# Covering a Greasy, Charged Helical Surface: A Minibinder Case Study

How does a small protein hold on to a surface that is oily in the middle and charged around the rim? Nonpolar patches reward side chains that bury them, while charged groups and exposed backbone ask for partners of their own. A binder has to satisfy both demands at once, with few residues to spare.

The target here was a DUF1048 domain-containing protein from an unclassified member of the Bacillota. The structures were predicted, and the verdicts on binding were computed from them; nothing was measured.

Target sequence: MVEELMNRYWDMAMESGPDLEGFVKRAAAGEFGPVSRADITAFLREVEAITIANIETKASEGGVFARMKDEVIQETRAQINELIEKYGEM

Starting binder, 64 residues: MSLNEVIKELSPGMSLLDFLFAYFISDDNFFGPYRKKDKKPSPILEESAKKAEEIIAVAEKILA

This is the structural model for those sequences.
């Protein structure tokens, strides 16, 4: 299920721009078939992991990401956790 | 001032997570195995990516 949600989000974001909360709302509403709160949690953790990996890559190149890496990672985790509280399982 | 606060000032509808997606879209390794390399970003995504680059340029000046 996670791979399917990741591929769907990629397609949606490529077509219409990123809207992670909007996508999760649609998944929770059943627009993509049966998607459990556990599936949404696993999807959001995968998005988190990929995003953090790319934050670290950007930080290694210098600039604002190098100076603010830990803060950006912390806020990323906080915003993912907020979505999990709302649509997933804590 | 944080990067998230700069985003809110310059693009009030864009979350940090949406900003990061738009900013990272040009990185070939972003999104890992789920990235479909034969699909072009739509004009909507391209505009979001351009906005994200402008936000970083401002952040470099303010947060330096």
């Amino acid at each position: 299920m996670v791979e399917e949600l990741m591929n769907r989000y990629w397609d949606m974001a490529m077509e219409s721009g990123p809207d992670l909360e909007g996508f999760v709302k649609r998944a929770a509403a059943g627009e993509f078939g049966p998607v459990s709160r556990a599936d949404i949690t696993a999807f959001l953790r995968e998005v988190e992991a990929i995003t953090i990996a790319n934050i670290e890559t950007k930080a290694s190149e210098g600039g604002v990401f190098a100076r603010m890496k830990d803060e950006v990672i912390q806020e990323t985790r906080a915003q993912i956790n907020e979505l999990i509280e709302k649509y997933g399982e804590m | 001032m944080s990067l998230n606060e700069v985003i809110k000032e310059l693009s009030p509808g864009m979350s940090l997570l949406d900003f990061l997606f738009a900013y990272f879209i040009s990185d070939d390794n972003f999104f890992g195995p789920y990235r479909k390399k034969d699909k072009k970003p739509s004009p909507i995504l391209e505009e979001s990516a351009k906005k994200a680059e402008e936000i970083i340029a401002v952040a470099e000046k303010i947060l330096a």

The target site is mostly helical. Its nonpolar residues include M6, Y9, W10, M14, I50, I55, V64, F65 and M68, with charged neighbors such as D11, E46, K58, R67 and E75. The binder meets them with three helices and a long loop between the second and third. Each candidate below carried one or more mutations and was compared with the template, meaning the best design so far.

## The central helix and the R67 edge

The first candidate combined L3K, F24S and F30N. Assuming the binder acquired all three, the complex was predicted to be much less stable, so the template stayed as it was. In the template, binder F24, on the second helix, packed against target N54, I55, K58 and F65, while F30, in the loop, covered I50 and N54. S24 kept only a hydrogen bond to N54, and N30 made little contact. K3, on the first helix, did gain a salt bridge with target E71. The likely cost was the loss of two aromatic side chains from a largely nonpolar area, though the three mutations cannot be separated.

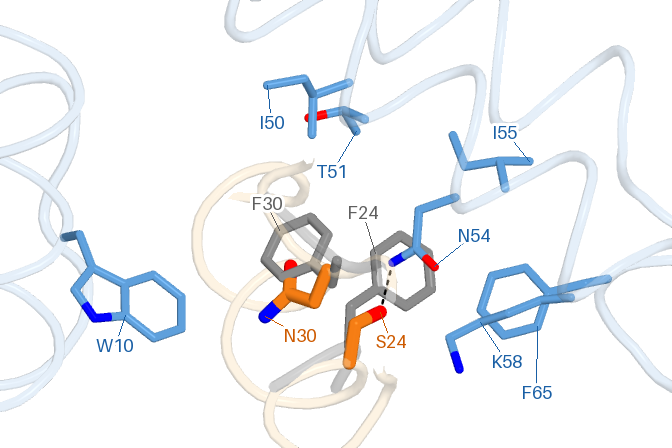
Close-up of F24S and F30N, old side chains in gray and new ones in orange, with target residues W10, I50, T51, N54, I55, K58 and F65 in blue. Only one of the repeated predictions is pictured each time, with dashes for its possible hydrogen bonds; the discussion ignores those that don't recur across predictions.

The next candidate carried E60D, on the third helix. Predicted binding to the target after E60D was unchanged, tentatively, and the template was kept. E60 had formed a salt bridge with target R67, a hydrogen bond to the backbone of V64, and packing against G63 and V64. D60 gave up the V64 bond and that packing but held the salt bridge, and its own backbone bonded to R67. Keeping the negative charge beside a positive one probably made the exchange tolerable.

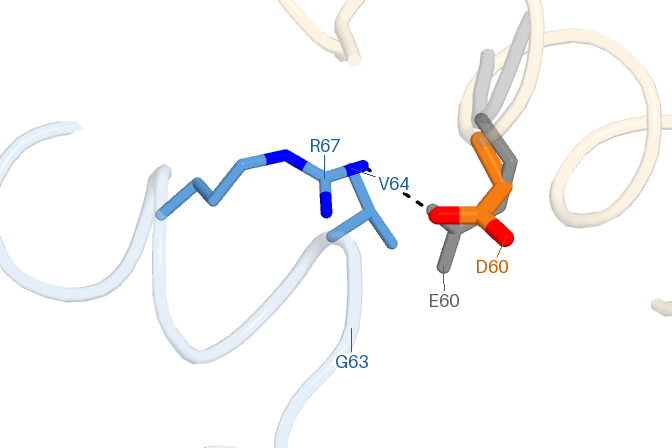
Close-up of E60D with target residues G63, V64 and R67.

## The W10 and M14 face

I25S changed a residue on the second helix. In the predicted comparison of I25S with the template, the advantage went to the template, which was retained. I25 had packed on target W10 and M14; S25 had no steady contact with the target. A small polar side chain probably left that nonpolar pair less well covered, and new contacts from binder L3 and K39 did not make up for it.

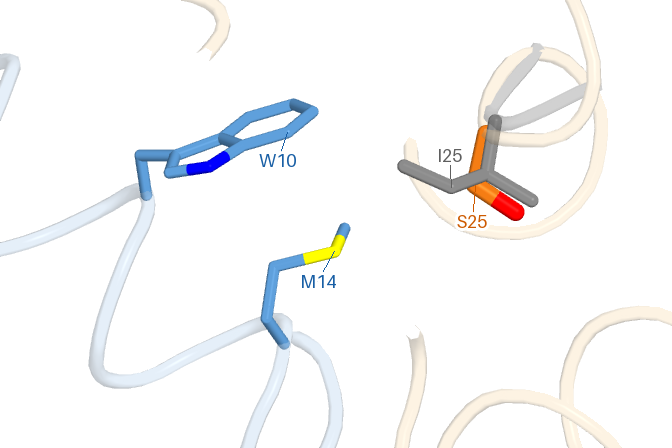
Close-up of I25S with target residues W10 and M14.

R35M came next, in the loop. Assuming the binder acquired R35M, the complex was predicted to be less stable, and the template did not change. Both R35 and M35 packed on target W10, so the contacts at this position do not explain the result. Elsewhere, binder D27 lost its hydrogen bond to target N54 and its salt bridge with K58, which may account for part of the cost.

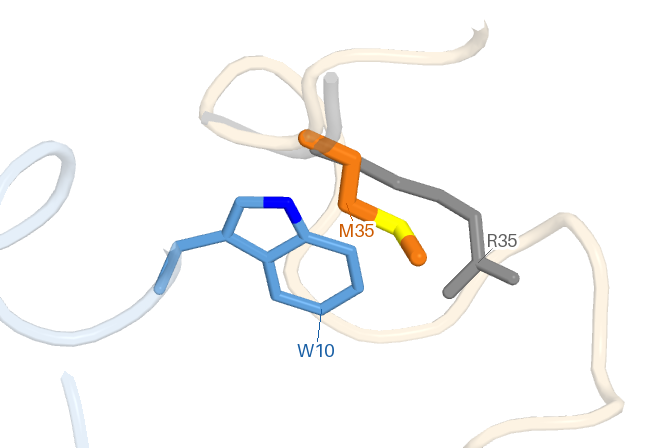
Close-up of R35M with target residue W10.

F31L replaced an aromatic loop residue with a smaller nonpolar one. Predicted binding after F31L was reduced, tentatively, so the template carried on. F31 had packed against target M6, Y9 and W10. L31 lost all three and made only a backbone hydrogen bond to N54, while binder Y34 lost its hydrogen bond to target E46. Leucine is nonpolar too, so the missing size and aromatic ring are the likelier problem.

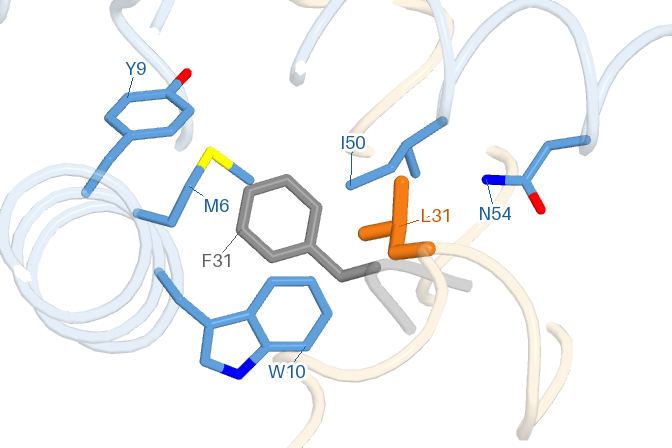
Close-up of F31L with target residues M6, Y9, W10, I50 and N54.

## The third helix, the first helix and the loop between

One candidate combined S15Q, I56V and E60F. Between this triple mutant and the template, the predicted advantage lay with the template, which remained in place. Residue 15 barely touched target Q79 before or after. On the third helix, V56 made weaker contact with target V64 and F65 than I56 had, and F60 packed on G63 but lost the salt bridge with R67 and the hydrogen bond to the V64 backbone. Losing the charge opposite R67 is a plausible cause, but the mutations came as a set.

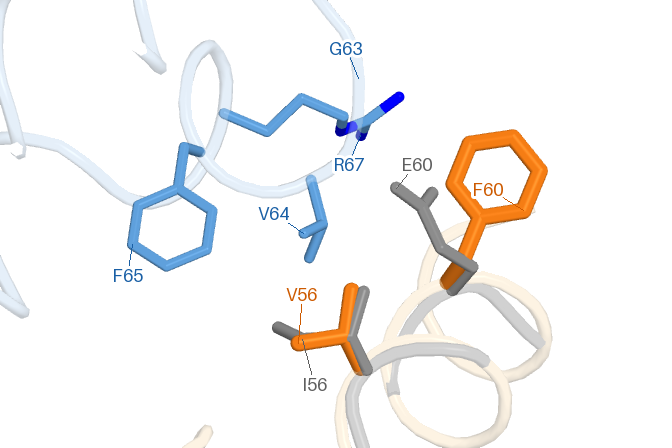
Close-up of I56V and E60F with target residues G63, V64, F65 and R67.

I44E put an acidic side chain at the start of the third helix. Assuming the binder acquired I44E, the complex was predicted to be about as stable as before, and the template was not replaced. Both I44 and E44 packed on target S16, and binder K39 gained a salt bridge with target E15. S16 is small and polar, so it probably makes no strong demand for a greasy partner.

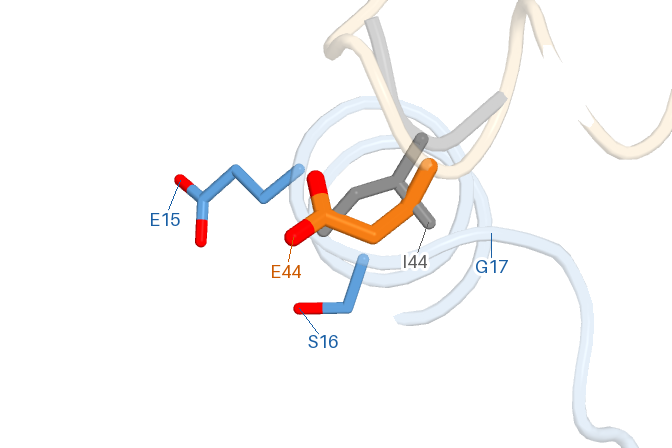
Close-up of I44E with target residues E15, S16 and G17.

N4Y enlarged a side chain on the first helix. Predicted binding after N4Y was unchanged, tentatively; the template stood. N4 had packed on target E75, and Y4 did the same while adding hydrogen bonds to E75 and Q79. Binder L45 and I56, however, lost packing on target G17 and V64 respectively. The gains and losses may simply have balanced.

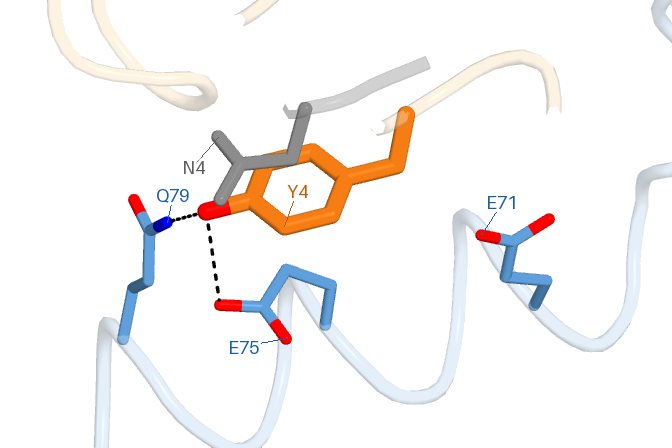
Close-up of N4Y with target residues E71, E75 and Q79.

S42V altered the loop just before the third helix. S42V against the template gave a large predicted advantage to the template, which was kept. The side chain of S42 had bonded to the backbone of target M14 and E15. V42 kept the backbone-to-backbone bond with M14 and the packing on E15, but its side chain cannot form hydrogen bonds. Leaving those polar backbone groups without their partner is the probable reason.

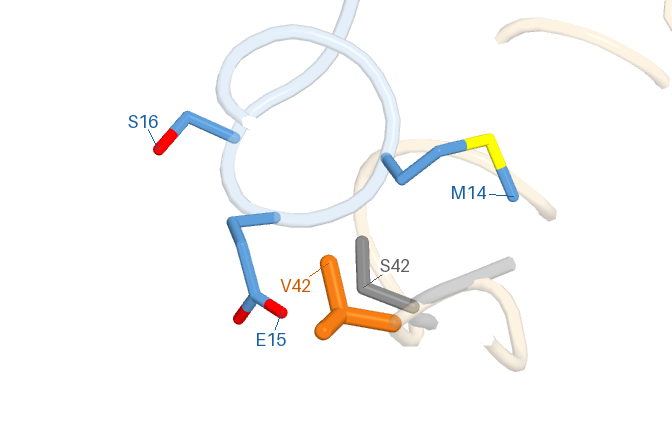
Close-up of S42V with target residues M14, E15 and S16.

A59S was a small change on the third helix. Assuming the binder acquired A59S, the complex was predicted to be about as stable as before, so the template was unaltered. Both A59 and S59 barely reached target V64. Two small side chains at the edge of the contact would be expected to behave alike.

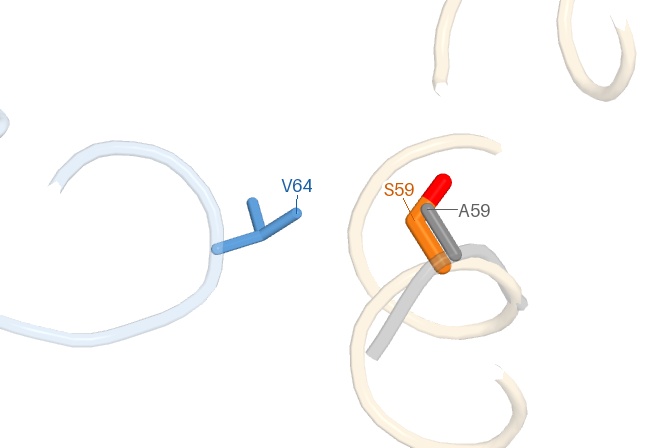
Close-up of A59S with target residue V64.

L63F was also on the third helix, near its end. Predicted binding after L63F was improved, tentatively, and this candidate became the new template. L63 had packed on target V64 and M68. F63 kept both contacts, and its backbone formed a hydrogen bond to R67. A larger, aromatic side chain probably covers this nonpolar pair more fully.

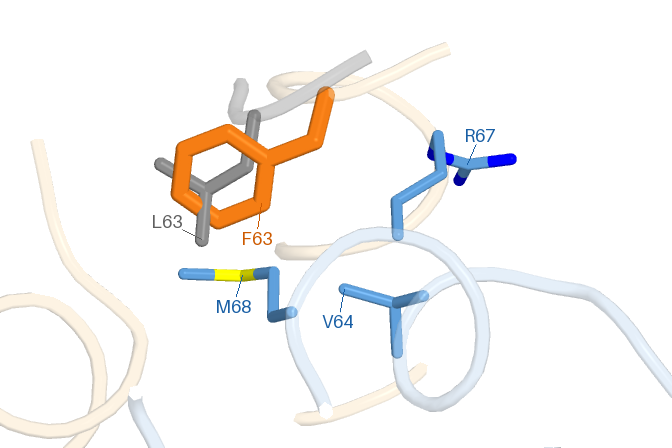
Close-up of L63F with target residues V64, R67 and M68.

## The loop and the core, revisited

P41L was tested on the F63 template. In the predicted comparison of P41L with that template, the advantage was the template's, and it was retained. Both P41 and L41 packed on target M14, so the direct contact tells us little. The lost charge pairs, binder D27 with target K58 and binder K39 with target D11, may have contributed, along with D27's lost hydrogen bond to N54.

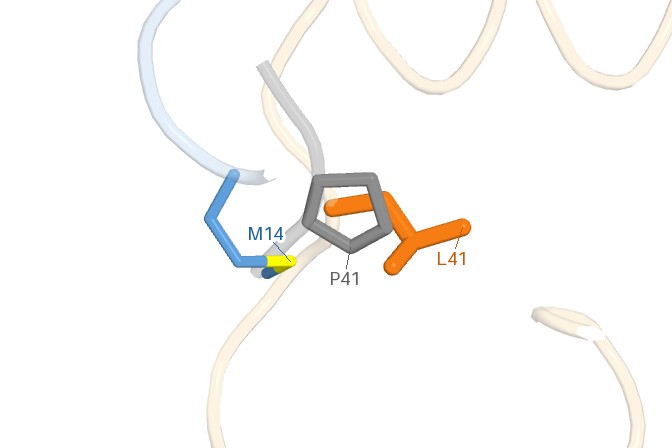
Close-up of P41L with target residue M14.

The next candidate combined I25S, F30Y and L45Q. Assuming the binder acquired all three, the complex was predicted to be more stable, and it became the new template. Y30 packed on target I50, T51 and N54 and hydrogen-bonded to T51, where F30 had packed only on N54. S25 kept W10 but not M14; Q45, on the third helix, kept M14 but not G17. Tyrosine's mix of ring and hydroxyl suits a site with both nonpolar and polar groups, which may have helped. Credit still belongs to the set, especially since I25S alone had fared worse on the earlier template.

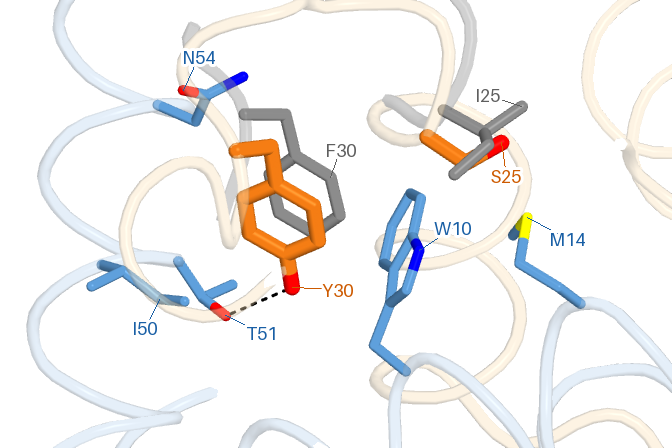
Close-up of I25S and F30Y with target residues W10, M14, I50, T51 and N54.

L17F, S25T and Y34H then arrived together. Predicted binding after these mutations was reduced, tentatively, and the template was left alone. L17, on the second helix, had packed on target L20, T76, Q79 and I80; F17 kept L20 but otherwise shifted to Y9, V47 and T51. T25 packed on W10 as S25 had. H34, in the loop, gained a hydrogen bond to target E3 but lost its contacts with E46. The displaced packing of the bulkier F17 may be to blame, but H34 could be too.

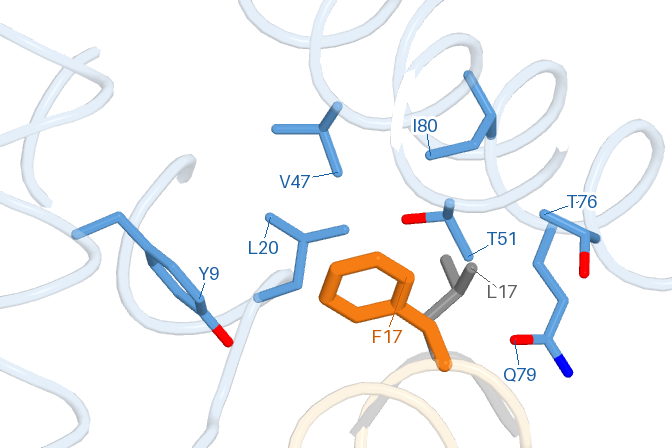
Close-up of L17F with target residues Y9, L20, V47, T51, T76, Q79 and I80.

Another candidate joined L16I, S25Y and Y30K. Set against the template, it left a large predicted advantage with the template, which was kept. K30 still packed on target N54 but lost I50 and T51, including the hydrogen bond to T51. Y25 traded W10 for M14, and I16 kept E75 while adding Q79. Binder F31 also lost M6 and Y9. A charged lysine is a poor substitute for an aromatic ring beside I50, though the three mutations cannot be told apart.

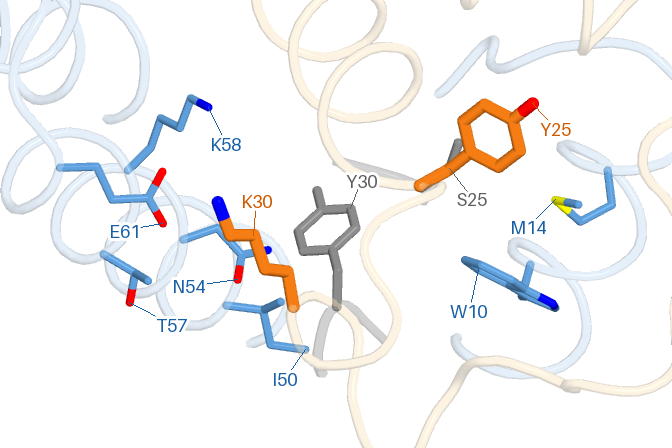
Close-up of S25Y and Y30K with target residues W10, M14, I50, N54, T57, K58 and E61.

A49I lay on the third helix, away from the target. Assuming the binder acquired A49I, the complex was predicted to be more stable, and it became the new template. Neither A49 nor I49 had steady contact with the target, and the changes elsewhere were mixed: P41 gained packing on target M14, while F21 lost it. The contacts do not explain the gain; a larger nonpolar side chain might help the binder's own packing.

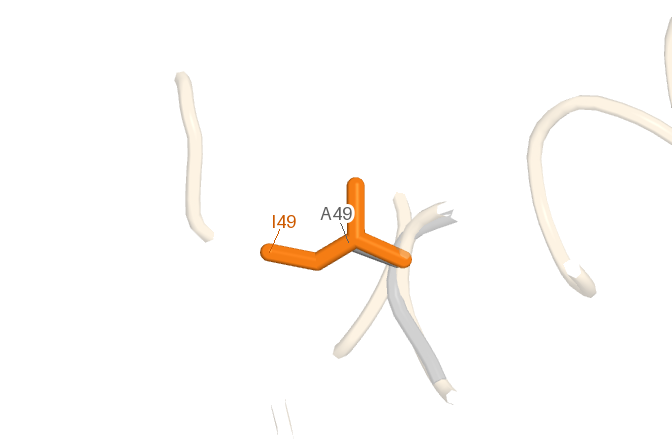
Close-up of A49I; no target residue lies close enough to be drawn.

F63Y returned to the end of the third helix. Predicted binding after F63Y was reduced, tentatively, so the template kept F63. Y63 packed on target R67 and M68 but lost V64 and the backbone bond to R67. The added hydroxyl is probably less welcome beside nonpolar V64.

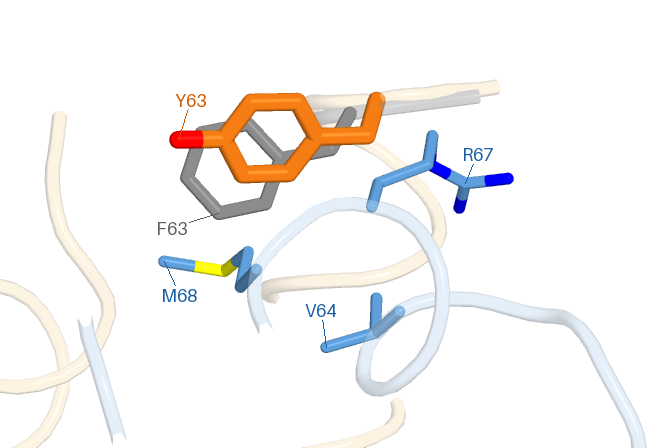
Close-up of F63Y with target residues V64, R67 and M68.

The best design overall was therefore the template carrying I25S, F30Y, L45Q, A49I and L63F, with predicted binding far better than that of the starting binder.

Final binder sequence: MSLNEVIKELSPGMSLLDFLFAYFSSDDNYFGPYRKKDKKPSPIQEESIKKAEEIIAVAEKIFA

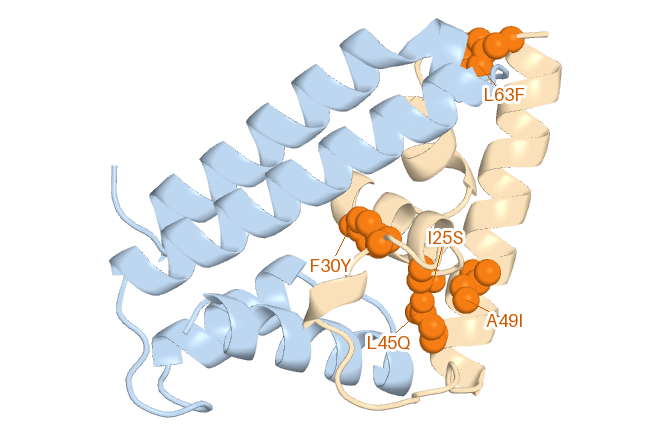
The whole final complex, target in pale blue and binder in pale orange, with side chains that differ from the start as orange spheres.

## What this target wants from a binder

The predictions favor aromatic side chains over the nonpolar center. Phenylalanine at binder position 31 did better than leucine, and at 63 it did better than either leucine or tyrosine. Phenylalanine at 24 and tyrosine at 30 also look valuable, though both were tested only in combinations. Position 25 is less settled: serine fared worse alone but belonged to a successful set.

Polar partners matter where the target offers something to pair with. Serine at 42 is favored for its bonds to the backbone of target M14 and E15, and valine there should be avoided. An acidic residue at 60 suits target R67, with glutamate and aspartate about equal; phenylalanine there appeared only in a weaker combination. Binder D27 deserves protection, since its hydrogen bond to target N54 disappeared in several weaker candidates, though never as the only change.

Arginine at 35 and proline at 41 are best kept, even if their direct contacts do not show why. Positions 4, 44 and 59 tolerated the changes tried, which leaves room to adjust other properties. Finally, the gain at 49 is a reminder to look beyond the interface: a residue that never touches the target may still matter.